# Substitutions in a nanobody directed at a VRR-NUC domain

A lysine projects from a strand of the target, a VRR-NUC domain-containing protein, toward acidic side chains of the nanobody. Nearby lies a patch of valine and isoleucine, bordered by charged and polar helical residues. All structures and binding effects described here are computed predictions, not experimental results.

Target sequence: MTTIKEKIPSEHHEQALFVQWFRRTYPGVLIHSIPNGGHRSKSAAVALKVEGTVAGIPDLFIPAWRLWIEMKRIKGGIVSPDQKKIIEYLKSVGYQVIVCKGFLHAKEQIEQFDVKK

Starting nanobody: QVQLVESGGGLVQPGGSLRLSCAASGFTSSAISMGWFRQDPGKEREFVAALDSPEGRTAYADSVKGRFTISRDNAKNTLYLQMNNPKPEDTAVYYCARLIFFSEDLTPSDVNYWGQGTQVTVSS

A model of the two together, with the target as the first chain:
């Protein structure tokens, strides 16, 4: 019955790999995470909402590039209605937004990103 | 730099067929969700079809379901729109699009990069 189960890496794992790579590759460029996931009690979730968190905000922000990044698992990641709404809003006010399915996809998208826009 | 170049547009008779191509450069298109939009003069671009990557899910506007098929050739880094049984109302400029995400209800704000467009005219 026991087989080696191949896990799809979590969004957290893929995000951590990407941030590590980004910081090595662009050491003078700030990348900032937005804590908007994970398991929380109801009271902690209510407190974060009162403090200004917004459902659907992308996971990472690079201020110098005006770029928001949503990290998803390699497979099975879904963009929620809240995320779609926020992505559309961020674009409407002048930011760029990318959605990346894992570290390698994110790396490729960053390497081709035109900062000079 | 990201470039999307459409080709294959032109005049087609109702009930015929036409295949649009979109050559992608500057990125690997098989890793990114792609789509087709179209635009009549004086109107906003409207969603036609989307292809999710790497899962290969597809979505179509109701007006083209069963007639149009989106596909890709990964070796050529090329996206296709097969247009079967086109109707006069399918006349438009067709745009290849690199999408922010896959969805069944996309709008132009969900697109990161556009192609230049190719005209399709369905004779009446």
């Amino acid at each position: 019955m026991t087989t080696i189960k191949e896990k799809i890496p979590s969004e957290h794992h893929e995000q951590a790999l990407f941030v590590q790579w980004f910081r090595r590759t662009y050491p003078g460029v700030l990348i900032h995470s937005i804590p908007n996931g994970g398991h929380r009690s109801k009271s902690a979730a209510v407190a974060l909402k009162v403090e200004g968190t917004v459902a659907g905000i992308p996971d990472l922000f690079i201020p110098a590039w005006r770029l928001w990044i949503e990290m998803k698992r390699i497979k099975g990641g879904i963009v929620s209605p809240d995320q779609k709404k926020i992505i559309e809003y961020l674009k409407s006010v002048g930011y760029q937004v990318i959605v990346c399915k894992g570290f390698l996809h994110a790396k490729e998208q960053i390497e081709q990103f035109d900062v000079k826009k | 730099q990201v470039q999307l170049v459409e080709s294959g547009g032109g005049l087609v008779q109702p009930g015929g067929s036409l295949r649009l191509s979109c050559a992608a450069s500057g990125f690997t298109s098989s890793a990114i969700s792609m789509g087709w939009f179209r635009q009549d003069p004086g109107k906003e671009r409207e969603f036609v079809a989307a292809l999710d990557s790497p899962e290969g899910r597809t979505a179509y506007a109701d007006s083209v379901k069963g007639r149009f098929t989106i596909s890709r050739d990964n070796a050529k880094n090329t996206l296709y729109l097969q247009m079967n049984n086109p109707k006069p109302e399918d006349t438009a400029v067709y745009y290849c699009a690199r999408l922010i995400f896959f969805s069944e209800d996309l709008t132009p704000s969900d697109v990161n990069y556009w192609g230049q467009g190719t005209q399709v005219t369905v004779s009446s």

Numbering is sequential along each chain and follows no antibody scheme. In the starting model, target K101 forms salt bridges with D52 and E55 of the binder's CDR2. CDR3 residues I100 and F101 cover the hydrophobic patch, while CDR1 meets the target helix bearing H105, E108 and Q109.

## S to D at position 33

The D33 mutant ranks far lower than the starting nanobody, which remains the working design. Binder S33, in CDR1, has no stable target contact, and the mutant cannot be placed reliably. An added carboxylate might crowd the acidic residues around target K101, but the contacts do not establish a cause.

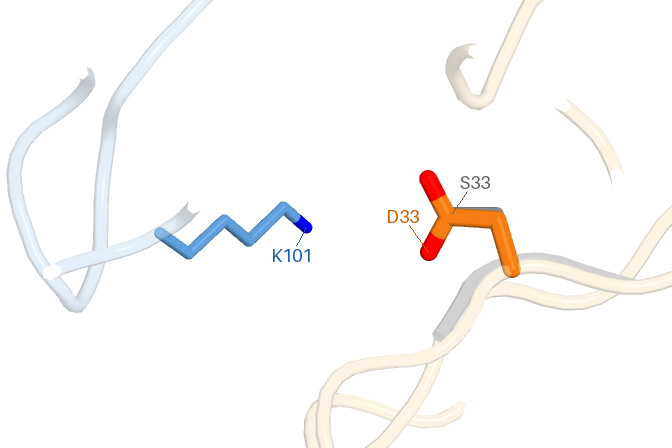
S to D at position 33, overlaid on the earlier pose near target K101, with the old side chain gray, the new one orange and target residues blue. Only one of the repeated predictions is pictured each time, with dashes for its possible hydrogen bonds; the discussion ignores those that don't recur across predictions.

## F to S at position 101 and N to D at position 112

The mutant carrying S101 and D112 strongly underperforms in silico. Binder F101 rests against target V79, K84 and I87, and binder N112 hydrogen-bonds to the backbone of target V97. No dependable complex emerges after the change. Serine gives up the ring's nonpolar surface and aspartate lacks the amide's hydrogen-bond donor, so either could be responsible.

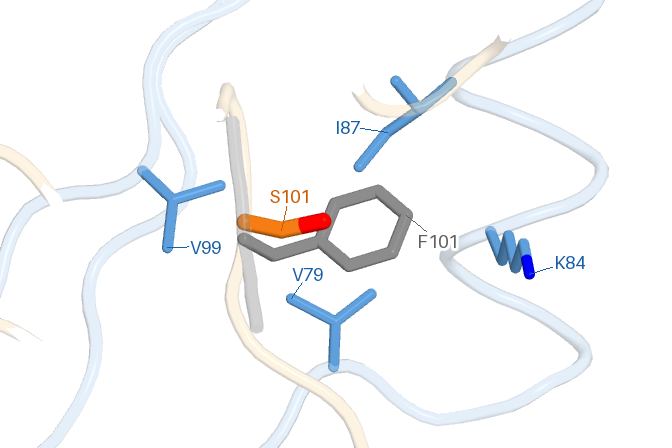
F to S at position 101, with target V79, K84, I87 and V99.

## I to V at position 32, S to R at position 109 and N to D at position 112

Predicted affinity decreases with V32, R109 and D112, and the binder's placement becomes uncertain. Valine shortens a side chain lying against target H105 and Q109, while arginine adds bulk and charge where serine grazes target E88 and K91. The bond to the target V97 backbone is again at risk, although these effects cannot be separated.

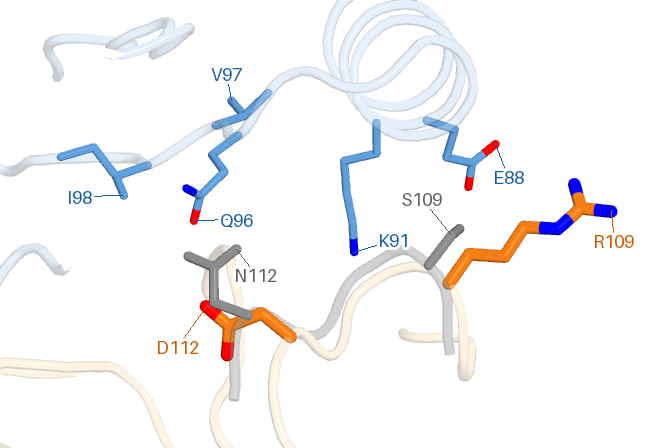
S to R at position 109 and N to D at position 112, with target E88, K91 and V97.

## S to D at position 33 and I to T at position 100

The combination of D33 and T100 ranks about level with the working design and is not retained. Binder D33 now forms a salt bridge with target K101. Threonine exchanges isoleucine's packing against target I87, K91 and V99 for a hydrogen bond to K91.

Elsewhere, binder R57 gains a bond to the target G77 backbone, binder F101 reaches target V99, and binder D110 no longer sits close to the like charge of target E88. However, binder E55 loses its salt bridge and binder R98 its bond to target Q109. Gains and losses plausibly cancel, and the effect of D33 appears to depend on its context.

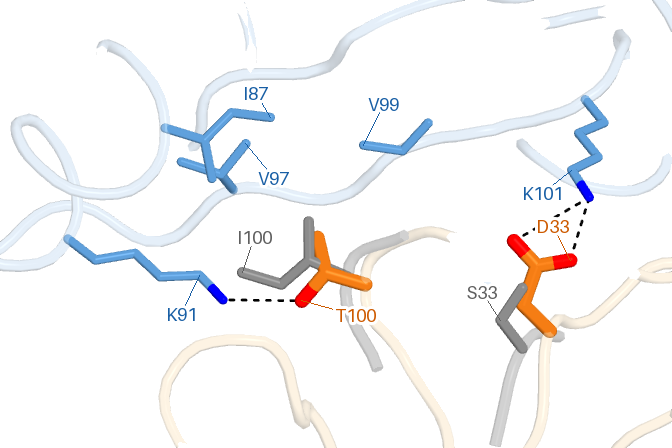
I to T at position 100 and S to D at position 33, with target I87, K91, V99 and K101.

## P to Y at position 54, I to M at position 100 and T to H at position 107

Together, Y54, M100 and H107 are computed to be highly unfavorable. Binder P54 only brushes target I74 and K101, as binder T107 does target E88, whereas I100 sits on the hydrophobic patch. Without a trustworthy model of the mutant, disturbed central packing and added peripheral bulk both remain possible causes.

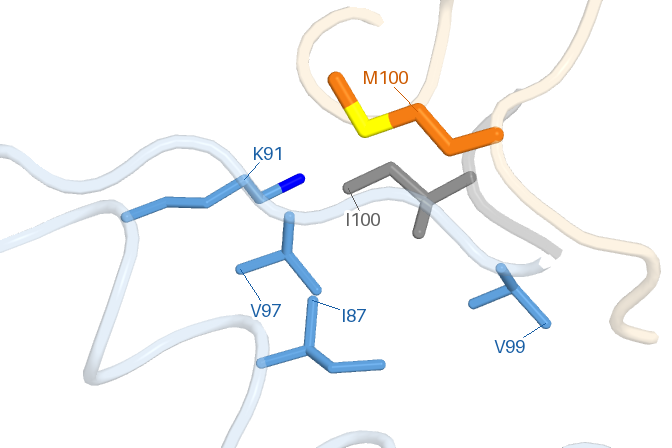
I to M at position 100, with target I87, K91, V97 and V99.

## G to Y at position 26, F to I at position 27 and F to L at position 101

The Y26, I27 and L101 mutant ranks far lower and has no well-defined binding mode. Binder G26 and F27 make only marginal contact near target Q112, so replacing them may chiefly alter the shape of CDR1. Leucine also removes the flat ring facing target V79, K84 and I87.

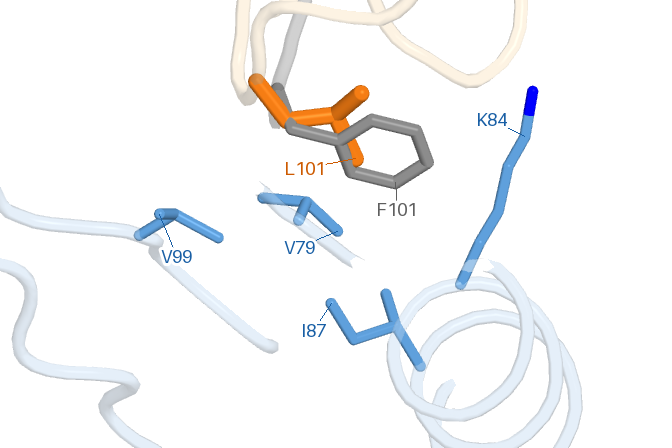
F to L at position 101, with target V79, K84, I87 and V99.

## T to K at position 28, E to I at position 55 and S to A at position 109

Predicted affinity decreases sharply with K28, I55 and A109. In the working design, T28 hydrogen-bonds to target E108, and E55 engages target K101 and the G76 backbone; binder S109 makes little contact. The mutant's arrangement is unresolved, but isoleucine cannot reproduce glutamate's polar interactions, which may contribute to the loss.

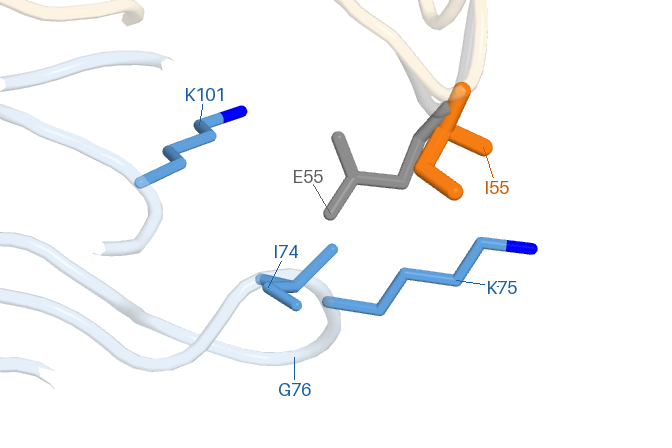
E to I at position 55, overlaid on the earlier pose, with target I74, K75, G76 and K101.

## R to M at position 98 and D to G at position 110

The pairing of M98 and G110 underperforms in silico by a wide margin, yielding no credible pose. Methionine cannot replace the hydrogen bonds from binder R98 to target Q109 and Q112. Glycine removes a like charge beside target E88, but it also sacrifices packing there and may loosen CDR3.

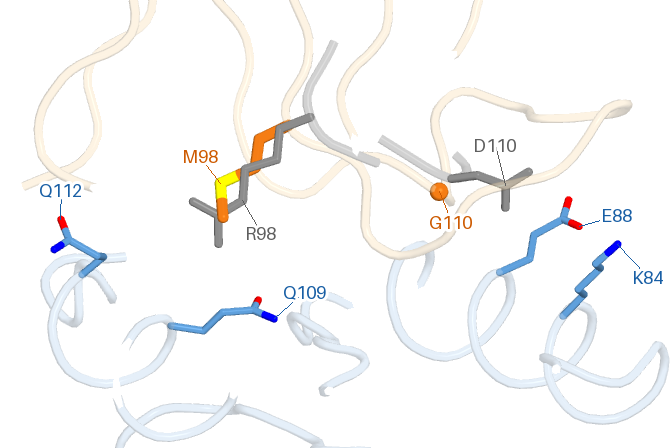
R to M at position 98 and D to G at position 110, with target K84, E88, Q109 and Q112.

## I to M at position 100

On its own, M100 is computed to be unfavorable. The original isoleucine fits against target I87, K91 and V99, whereas the mutant cannot be positioned with confidence. Both side chains are nonpolar, which suggests that this surface prefers a compact, β-branched shape to a long, flexible one.

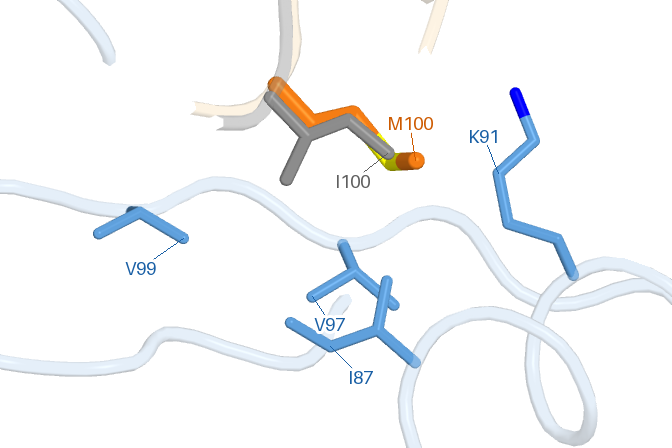
I to M at position 100, with target I87, K91, V97 and V99.

## F to G at position 101, N to F at position 112 and Y to F at position 113

With G101, F112 and F113, the mutant ranks far lower, and its contacts cannot be assigned. Glycine leaves no side chain to cover target V79 and I87, and phenylalanine's ring cannot replace the hydrogen bond to target V97. Binder Y113 merely skims target K117, making its lost hydroxyl a less obvious cause.

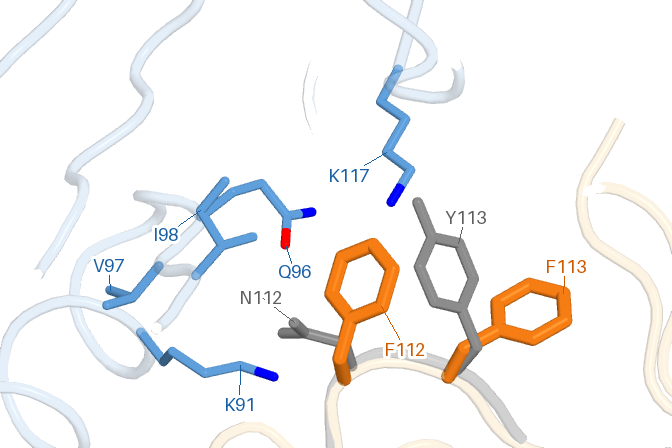
N to F at position 112 and Y to F at position 113, overlaid on the earlier pose, with target K91, V97 and K117.

## S to V at position 29, S to D at position 33 and F to Y at position 101

The V29, D33 and Y101 mutant outperforms the starting nanobody in silico and becomes the working design. Tyrosine preserves the aromatic packing against target V79, K84 and I87, while binder position 29 still has no stable contact. Binder D33 takes over the pairing with target K101 from binder D52 and E55, and E55 also releases the target G76 backbone. Because D33 alone is computed to be unfavorable, the new salt bridge is an incomplete explanation, and the gain belongs to the combination.

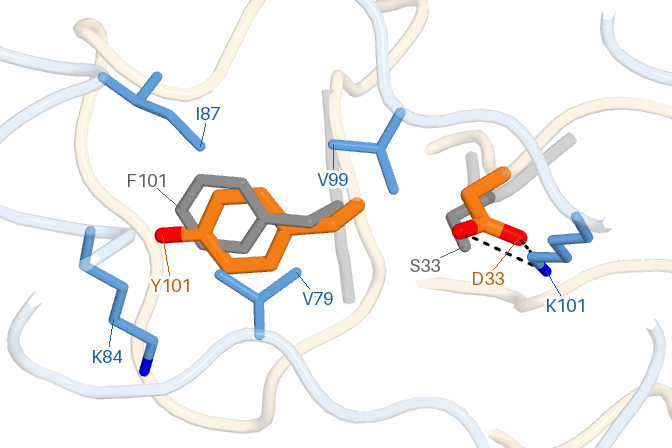
F to Y at position 101 and S to D at position 33, with target V79, K84, I87 and K101.

## D to E at position 52

Predicted affinity increases with E52, which is carried forward. Binder D52 has no persistent contact in the working design, whereas glutamate, one methylene longer, just reaches target K101. Binder E55 also regains its salt bridge to that lysine, so the benefit may be partly indirect, through the arrangement of CDR2.

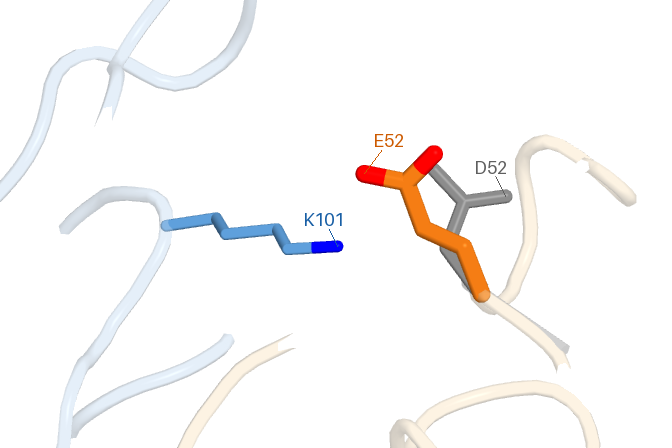
D to E at position 52, with target K101.

## Y to L at position 101

The L101 substitution is computed to be strongly unfavorable. Binder Y101 spans target V79, K84 and I87, and with leucine no reliable pose remains. Since phenylalanine and tyrosine both pack here, this isolated change suggests that the surface needs a broad aromatic ring and that hydrophobicity alone is insufficient.

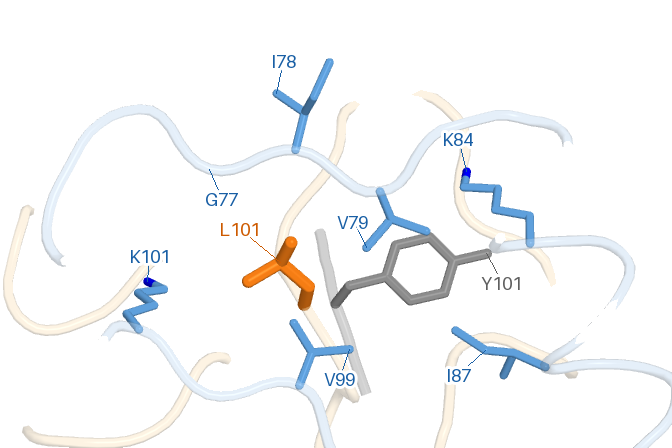
Y to L at position 101, with target V79, K84, I87 and V99.

## E to Q at position 52

The Q52 mutant ranks lower, so the working design keeps glutamate. Both side chains touch target K101 only lightly. Because glutamine is similar in length but neutral, the difference probably reflects electrostatic attraction, which can act without a close salt bridge.

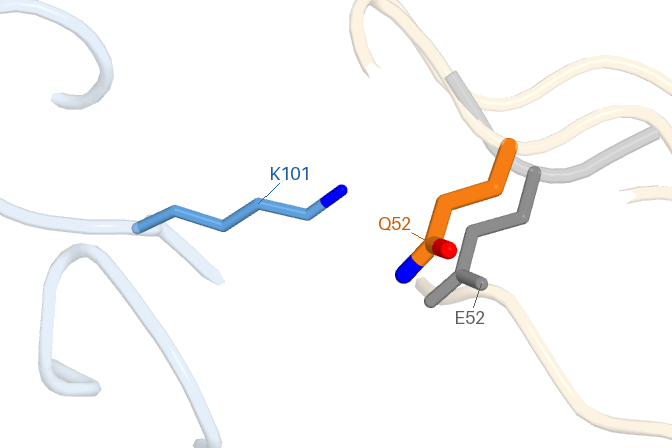
E to Q at position 52, with target K101.

## A to S at position 31 and E to D at position 104

The S31 and D104 mutant ranks higher and becomes the working design. Binder position 31 makes the same backbone hydrogen bond to target H105 before and after, and neither acid at binder position 104 holds a steady contact. The contacts do not explain this gain.

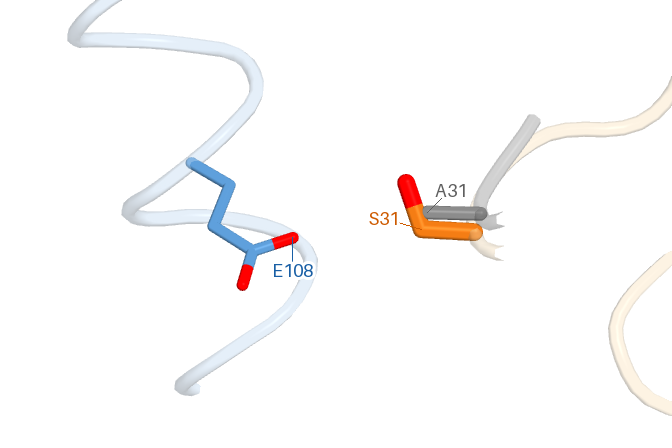
A to S at position 31, with target E108.

## S to E at position 53 and I to F at position 100

Introducing E53 and F100 greatly decreases predicted affinity and leaves the complex poorly defined. Binder S53 makes a backbone hydrogen bond to target K101, and binder I100 now nestles among target I87, K91, V97, I98 and V99. Phenylalanine may be too large for that space, or another acid may disturb CDR2.

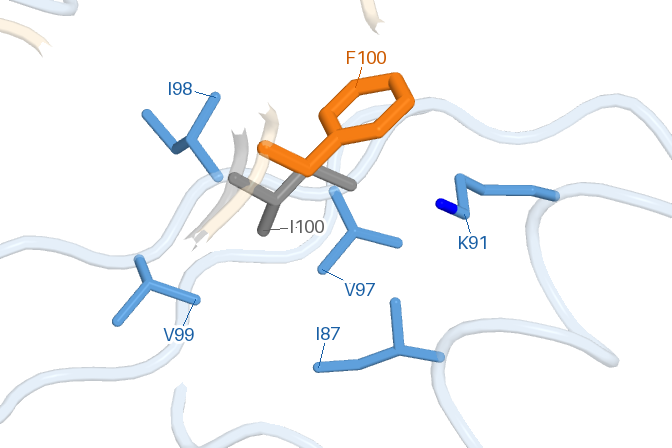
I to F at position 100, with target I87, K91, V97, I98 and V99.

## The resulting design and the preferences of the site

The best design carries V29, S31, D33, E52, Y101 and D104. It ranks far higher than the starting nanobody, and its interface is predicted with moderate confidence.

Final sequence: QVQLVESGGGLVQPGGSLRLSCAASGFTVSSIDMGWFRQDPGKEREFVAALESPEGRTAYADSVKGRFTISRDNAKNTLYLQMNNPKPEDTAVYYCARLIYFSDDLTPSDVNYWGQGTQVTVSS

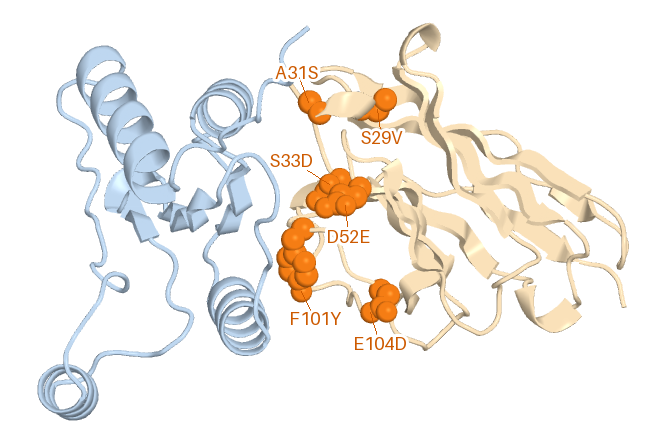
The final complex, with the target pale blue, the binder pale orange and side chains that differ from the start as orange spheres.

The predictions favor a binder that covers the hydrophobic patch with isoleucine at position 100 and an aromatic ring at position 101. Around target K101 they favor acidic side chains: binder E52 and E55, together with D33 when V29 and Y101 accompany it.

Polar contacts surround this core in the model. Binder R98 bonds to target Q109 and Q112, binder D105 pairs with target K84, and binder N112 bonds to target K91 and the V97 backbone, although no mutant isolates their contributions.

The predictions disfavor methionine at binder position 100, leucine at 101, glutamine at 52 and aspartate introduced alone at 33. Every mutant that replaces binder E55, R98 or N112 also ranks lower, so retaining these side chains is the cautious choice.